# A minibinder against a DUF1499 protein

The starting design is a helical, 80-residue minibinder that sits across two loops of its target, a DUF1499 domain-containing protein from Bdellovibrionales, possibly shown as just one domain.

Target: MQVKQFLKQLKTPLNDVVTSTEIPLVFKKIPEIREVSFEKYTYDSDSFSVQKKLHPEIQPLRLPKETEEVFAKAVKVAKETSLMEVVHINEDIRQFEAVATTPLMKFKDDIVVKVEPDEKGSVVHMRSKSRLGKSDLGKNAERIQSFFSVLKKELEL

Starting design: MKEIDPSKKEWSEEEKEELRRLVRGEARTEFLIIKGLVDLGKERFKEILKEADPEVYEGNDEMLEDRYKFIKLLVELDEQ

Modelled complex:
Amino acid sequence: MQVKQFLKQLKTPLNDVVTSTEIPLVFKKIPEIREVSFEKYTYDSDSFSVQKKLHPEIQPLRLPKETEEVFAKAVKVAKETSLMEVVHINEDIRQFEAVATTPLMKFKDDIVVKVEPDEKGSVVHMRSKSRLGKSDLGKNAERIQSFFSVLKKELEL
Amino acid sequence: MKEIDPSKKEWSEEEKEELRRLVRGEARTEFLIIKGLVDLGKERFKEILKEADPEVYEGNDEMLEDRYKFIKLLVELDEQ
């Protein structure tokens, strides 16, 4: 019975989670590293309505801190996160890309984080995308929330 | 998390207990995903892995066989 329920959940088409669609979160380096078409990383905007139903808590993180401080700390958190490897940092646009590796099968999930200025400080945008399967069973949303929680703590918020 | 080698052929009872703890805890989400893939059958499982990450799996049938066997072990351990 549990296996049949899991198979039904596998048919939920969400494995690419973004904090918002207000700005494009584009993987710029990971497709080159993988030697695959950038089209594999095109975000499907139809997914966002599904995501909002499943994970209404996922939204950009707004912080009362300067963008350069927030970006530097976000990079540090990513480098210190177990099973996460930062593969590209672009300081000019305050964006980094990372790859997370799962503990059992070593599947890879792709991550991009961008920090932008806001009238009251900074806004952190994040995208977490599974390479495998149609359903992520909530792991990408969980990763985003965990990352934001650690980042807030490291900024003493 | 402890480093896991999914290509390992033999597992001690102590190692199996650790795998059981992992699939019931820290690795639960990943386990449920891979359990679903195994339930699709070996051929479909291999196709999905090659499509998702061809640089790792294309041309590496031995690795794909080992991954399939590893998942089957995890399913058995979770049922115990």
């Amino acid at each position: 019975m549990q296996v049949k329920q899991f198979l039904k959940q596998l048919k939920t088409p969400l494995n690419d989670v973004v904090t918002s669609t207000e700005i494009p979160l584009v993987f710029k380096k990971i497709p080159e590293i993988r030697e695959v078409s950038f089209e594999k990383y095109t975000y499907d905007s139809d997914s966002f309505s599904v995501q909002k139903k499943l994970h209404p808590e996922i939204q950009p993180l707004r912080l009362p801190k300067e963008t350069e401080e927030v970006f530097a700390k976000a990079v540090k958190v990513a480098k210190e996160t177990s099973l996460m490897e930062v593969v590209h940092i672009n300081e000019d646009i305050r964006q980094f890309e990372a790859v997370a590796t799962t503990p059992l099968m070593k599947f890879k999930d792709d991550i991009v984080v961008k920090v932008e200025p806001d009238e009251k400080g900074s806004v952190v945008h994040m995208r977490s995308k599974s390479r495998l399967g149609k359903s992520d069973l909530g792991k990408n949303a969980e990763r985003i929330q965990s990352f934001f929680s650690v980042l807030k703590k490291e900024l003493e918020l | 998390m402890k480093e896991i080698d999914p290509s390992k052929k033999e597992w001690s009872e102590e190692e199996k207990e650790e795998l059981r703890r992992l699939v019931r805890g820290e690795a639960r989400t990943e386990f449920l995903i891979i359990k679903g893939l195994v339930d699709l059958g070996k051929e479909r499982f291999k196709e999905i892995l090659k499509e998702a990450d061809p640089e790792v799996y294309e041309g590496n049938d031995e690795m794909l066989e080992d991954r399939y066997k590893f998942i089957k072990l995890l399913v058995e351990l979770d049922e115990q």

Binder helices 2 and 4 surround the target's Leu104 and Met105, while helix 3 and the loop after it meet the target's Arg34, Arg131 and Leu132. All structures are predicted, and each effect comes from comparing modelled interfaces, not from measurement. Each round tries one swap on the best design so far.

## The helical face

Q: In round 1, what does L49V do to a helix 3 leucine touching the target's Phe107 and Leu132?

A: Predicted binding is about unchanged, and the swap is not kept. The binder shifts and Val49 meets the target's Met105 instead, perhaps trading one hydrophobic contact for another.

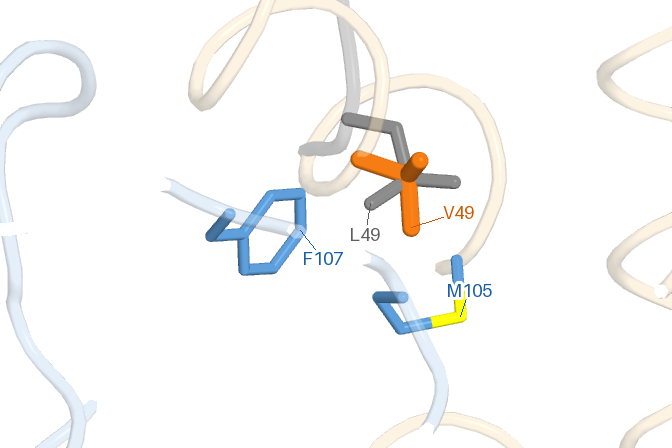
L49V near target Met105 and Phe107, with the old side chain gray, the new one orange and target residues blue. These views use one predicted model apiece and draw its polar contacts as dashes; a bond that most other predictions lack is treated as absent in the text.

Q: Binder Phe70, on helix 4, rests against the target's Leu104 and Met105. How does F70I fare in round 2?

A: It is a predicted loss. Ile70 makes no lasting target contact and the pose moves, suggesting that the ring supplies reach that isoleucine lacks.

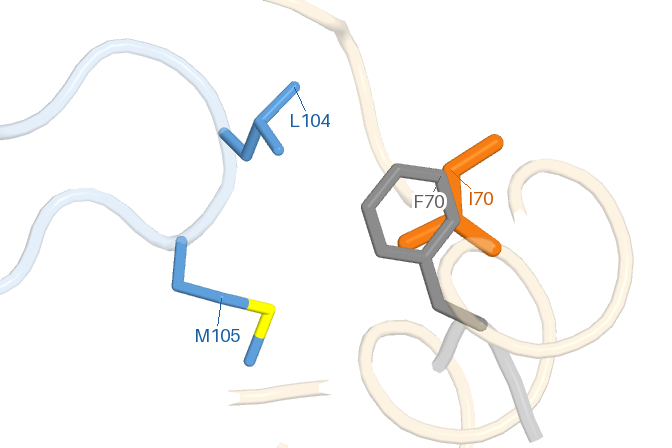
F70I with target Leu104 and Met105.

Q: On helix 2, binder Glu30 hydrogen-bonds to the target's Thr102 and the backbone of Leu104 and Met105. What follows from E30I in round 3?

A: The variant is a far poorer predicted binder. It cannot be placed reliably on the target, probably because isoleucine's side chain forms no hydrogen bonds.

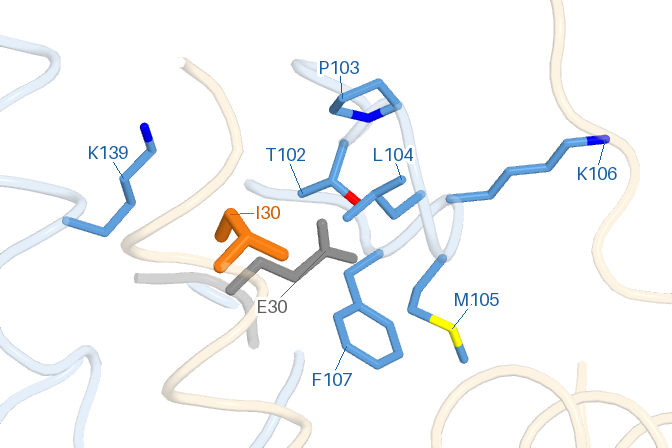
E30I beside the target stretch from Thr102 to Phe107.

Q: Round 4 tries I71E, where the helix 4 isoleucine touches the target's Met105. What happens?

A: The swap is computed to be unfavorable. Glu71 still touches Met105, but binder Phe70 loses target Leu104. A charge may sit poorly beside this nonpolar patch.

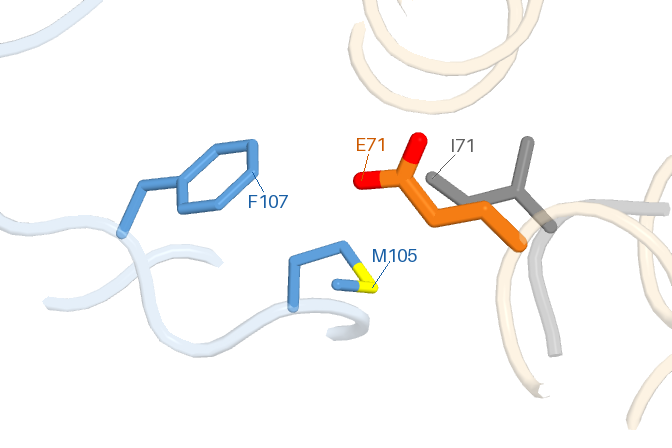
I71E with target Met105 and Phe107.

Q: Binder Asp39, on helix 2, has no persistent target contact. Does D39V matter in round 5?

A: It is computed to be roughly neutral and is not carried forward. Val39 also stays off the target, which likely explains the indifference.

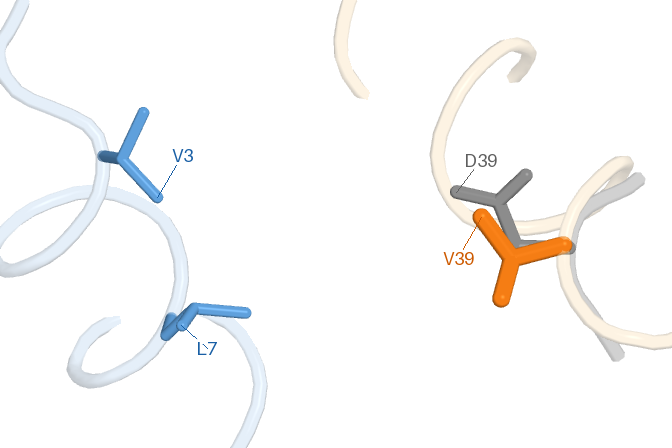
D39V with target Val3 and Leu7.

## Around the target's 102–107 stretch

Q: Ile4, in the binder's N-terminal loop, only grazes the target's Pro103, Leu104 and Lys106. What does I4Y bring in round 6?

A: A predicted loss. Tyr4 hydrogen-bonds to the Pro103 backbone and touches Leu104, but binder Phe70 loses Leu104. The ring may compete with existing packing.

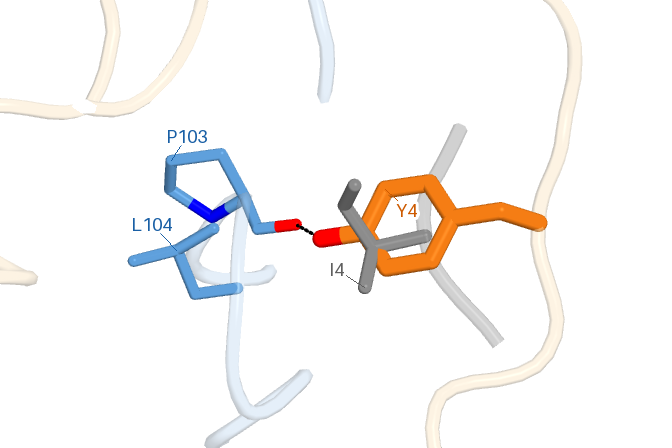
I4Y with target Pro103 and Leu104.

Q: Round 7 returns to binder Glu30 and its hydrogen bonds to the target's Thr102, Leu104 and Met105. How does E30M do?

A: The predicted loss is large. No dependable binding position emerges. Methionine has similar reach to glutamate, so length alone seems insufficient.

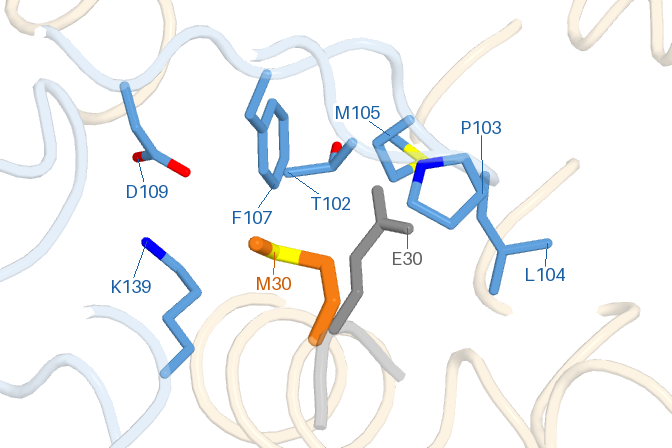
E30M laid onto the earlier pose, near target Thr102, Leu104 and Met105.

Q: What about E30N in round 8, replacing that same hydrogen-bonding glutamate?

A: This is computed to be strongly unfavorable. Asn30 touches the target's Thr102 but makes none of the hydrogen bonds. Together, the three replacements suggest a need for glutamate's combination of length and carboxylate.

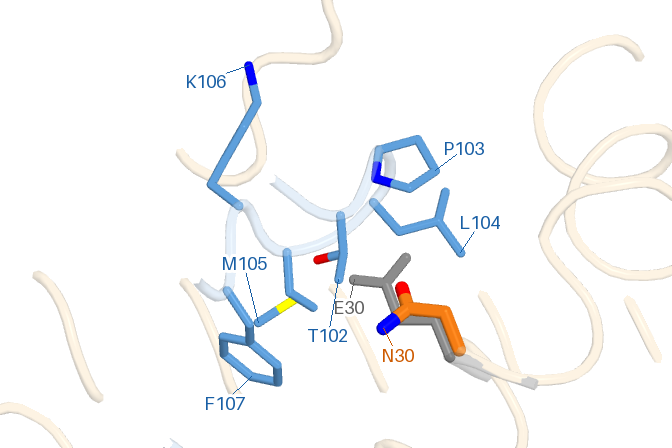
E30N with target Thr102, Leu104 and Met105.

Q: In round 9, I4Q replaces the binder isoleucine that brushes the target's Pro103, Leu104 and Lys106. What results?

A: A poorer predicted binder. Gln4 finds no steady partner, and binder Asp53 loses its salt bridge to target Arg131. The contacts do not explain that distant effect.

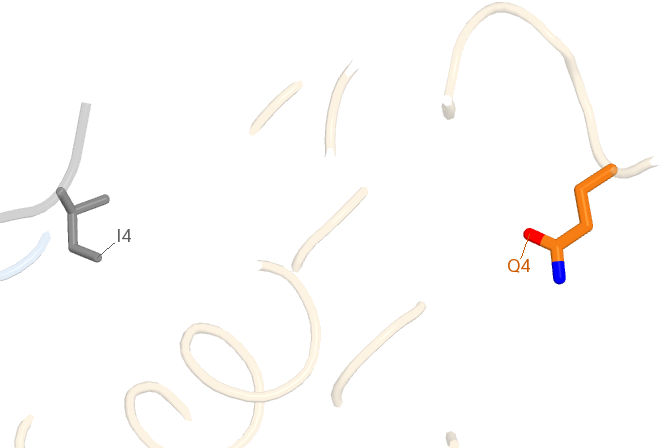
I4Q, with no target residue near enough to draw.

## Helix 3 and the binder's loops

Q: Binder Ala52, ending helix 3, touches the target's Leu132 and hydrogen-bonds through its backbone to the target's Arg34. How does A52L fare in round 10?

A: It is computed to be unfavorable. The pose shifts, and Leu52 exchanges both contacts for a backbone hydrogen bond with target Gly133. Leucine may be too bulky for the original fit.

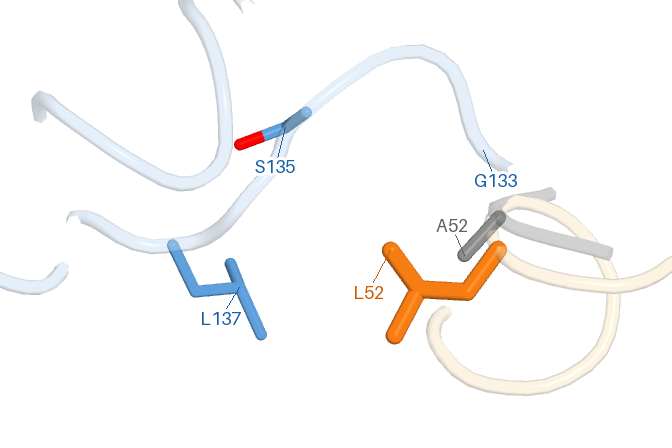
A52L with target Gly133, Ser135 and Leu137.

Q: The binder's loop residue Asp53 forms a salt bridge with the target's Arg131. What does D53G do in round 11?

A: It gives a predicted loss. Gly53 holds no contact, the binder moves, and binder Ala52 loses its bond to target Arg34. The charge pair probably helps position this edge.

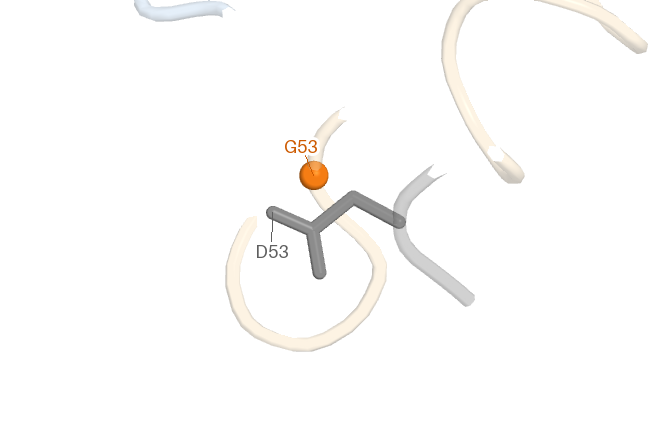
D53G, with no target residue near enough to draw.

Q: Binder Ala27, in the loop before helix 2, touches the target's Leu104. What comes of A27Y in round 12?

A: A predicted gain makes this the best design so far. Tyr27 lies against both Pro103 and Leu104, plausibly burying more nonpolar surface. Elsewhere, binder Arg67 gains a hydrogen bond to the target's Met105 backbone, and binder Glu55 a salt bridge to target Arg131.

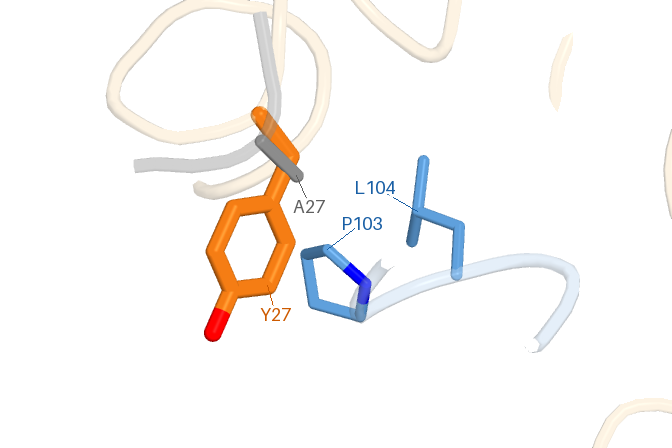
A27Y with target Pro103 and Leu104.

Q: With Tyr27 in place, binder Asp53 pairs with the target's Arg34 and Arg131. How does D53E compare in round 13?

A: The variant is a better predicted binder and becomes the best design so far. Glu53 gives up the Arg34 bridge, keeps the one to Arg131, and lies against Arg131 and target Lys108. The extra carbon may improve packing while preserving the charge.

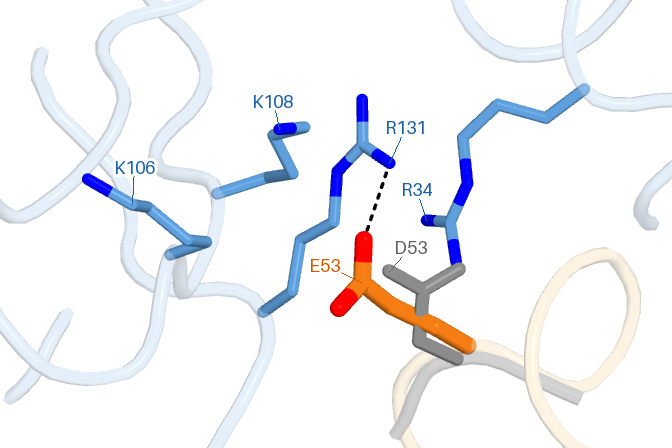
D53E with target Arg34, Lys108 and Arg131.

Q: Round 14 tries E53Y, replacing that glutamate beside the target's Lys108 and Arg131. What is the effect?

A: A large predicted loss, so Glu53 stays. In a shifted pose, Tyr53 touches the target's Phe107, Leu132 and Gly133 and hydrogen-bonds to its Ser135 backbone. These contacts apparently cannot replace the salt bridge.

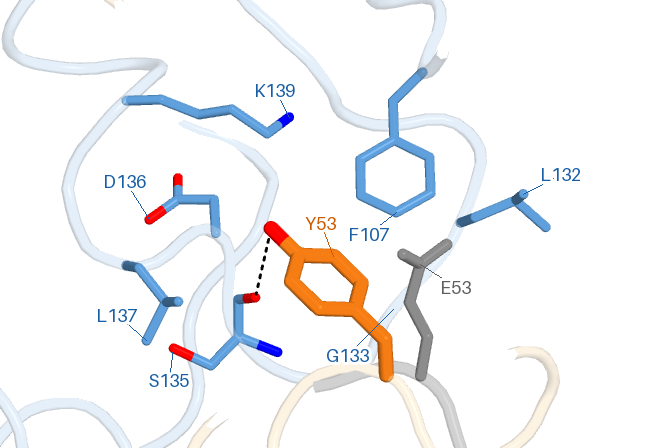
E53Y with target Phe107, Leu132, Gly133 and Ser135.

## Helices 2 and 4

Q: Binder Ile33, on helix 2, now touches the target's Leu137. How does I33W do in round 15?

A: It yields a poorer predicted binder. Trp33 keeps Leu137, adds the target's Phe107 and Leu132, and hydrogen-bonds to its Ser135 backbone, while binder Phe45 loses target Met105. Crowding is possible, but the contacts leave the cause unclear.

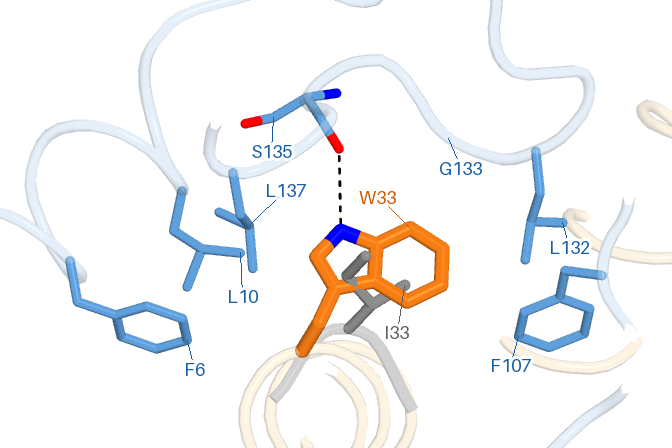
I33W with target Phe107, Leu132, Ser135 and Leu137.

Q: Binder Ile71 rests on the target's Met105. What does I71G do in round 16?

A: The predicted gain is large, and the swap is kept. Gly71 hardly reaches Met105, while binder Glu30 and Ile34 gain contact with target Phe107. Removing bulk may let the target's loop settle better, room that glutamate would not have provided.

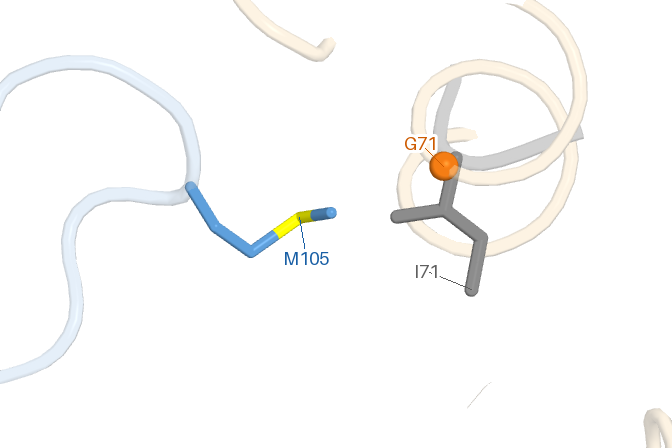
I71G with target Met105.

## What this target wants

The best design overall carries A27Y, D53E and I71G. It is a far better predicted binder than the start, with a confidently modelled interface.

Final design: MKEIDPSKKEWSEEEKEELRRLVRGEYRTEFLIIKGLVDLGKERFKEILKEAEPEVYEGNDEMLEDRYKFGKLLVELDEQ

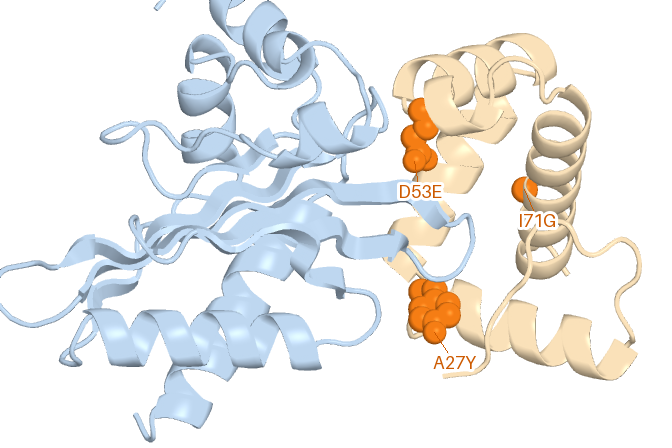
The final complex, with the target pale blue, the binder pale orange and side chains that differ from the start as orange spheres.

The predictions favor glutamate at binder position 30, hydrogen-bonded to the target's Thr102 and the Leu104–Met105 backbone. Around it, they favor aromatic rings at binder positions 27 and 70 covering the target's Pro103, Leu104 and Met105, with glycine making room at 71. Binder Ile34 and Leu74 add hydrophobic contacts, though neither was varied.

At the other edge, they favor an acid at binder position 53, preferably glutamate, facing the target's Arg131, and a small alanine at 52. Isoleucine fares best of those tried at binder positions 4 and 33, while 39 and 49 tolerate valine.

The predictions argue against replacing binder Glu30, removing the charge at 53, placing an acid at 71, or adding bulk at 4, 33 or 52, even when a larger side chain makes new contacts.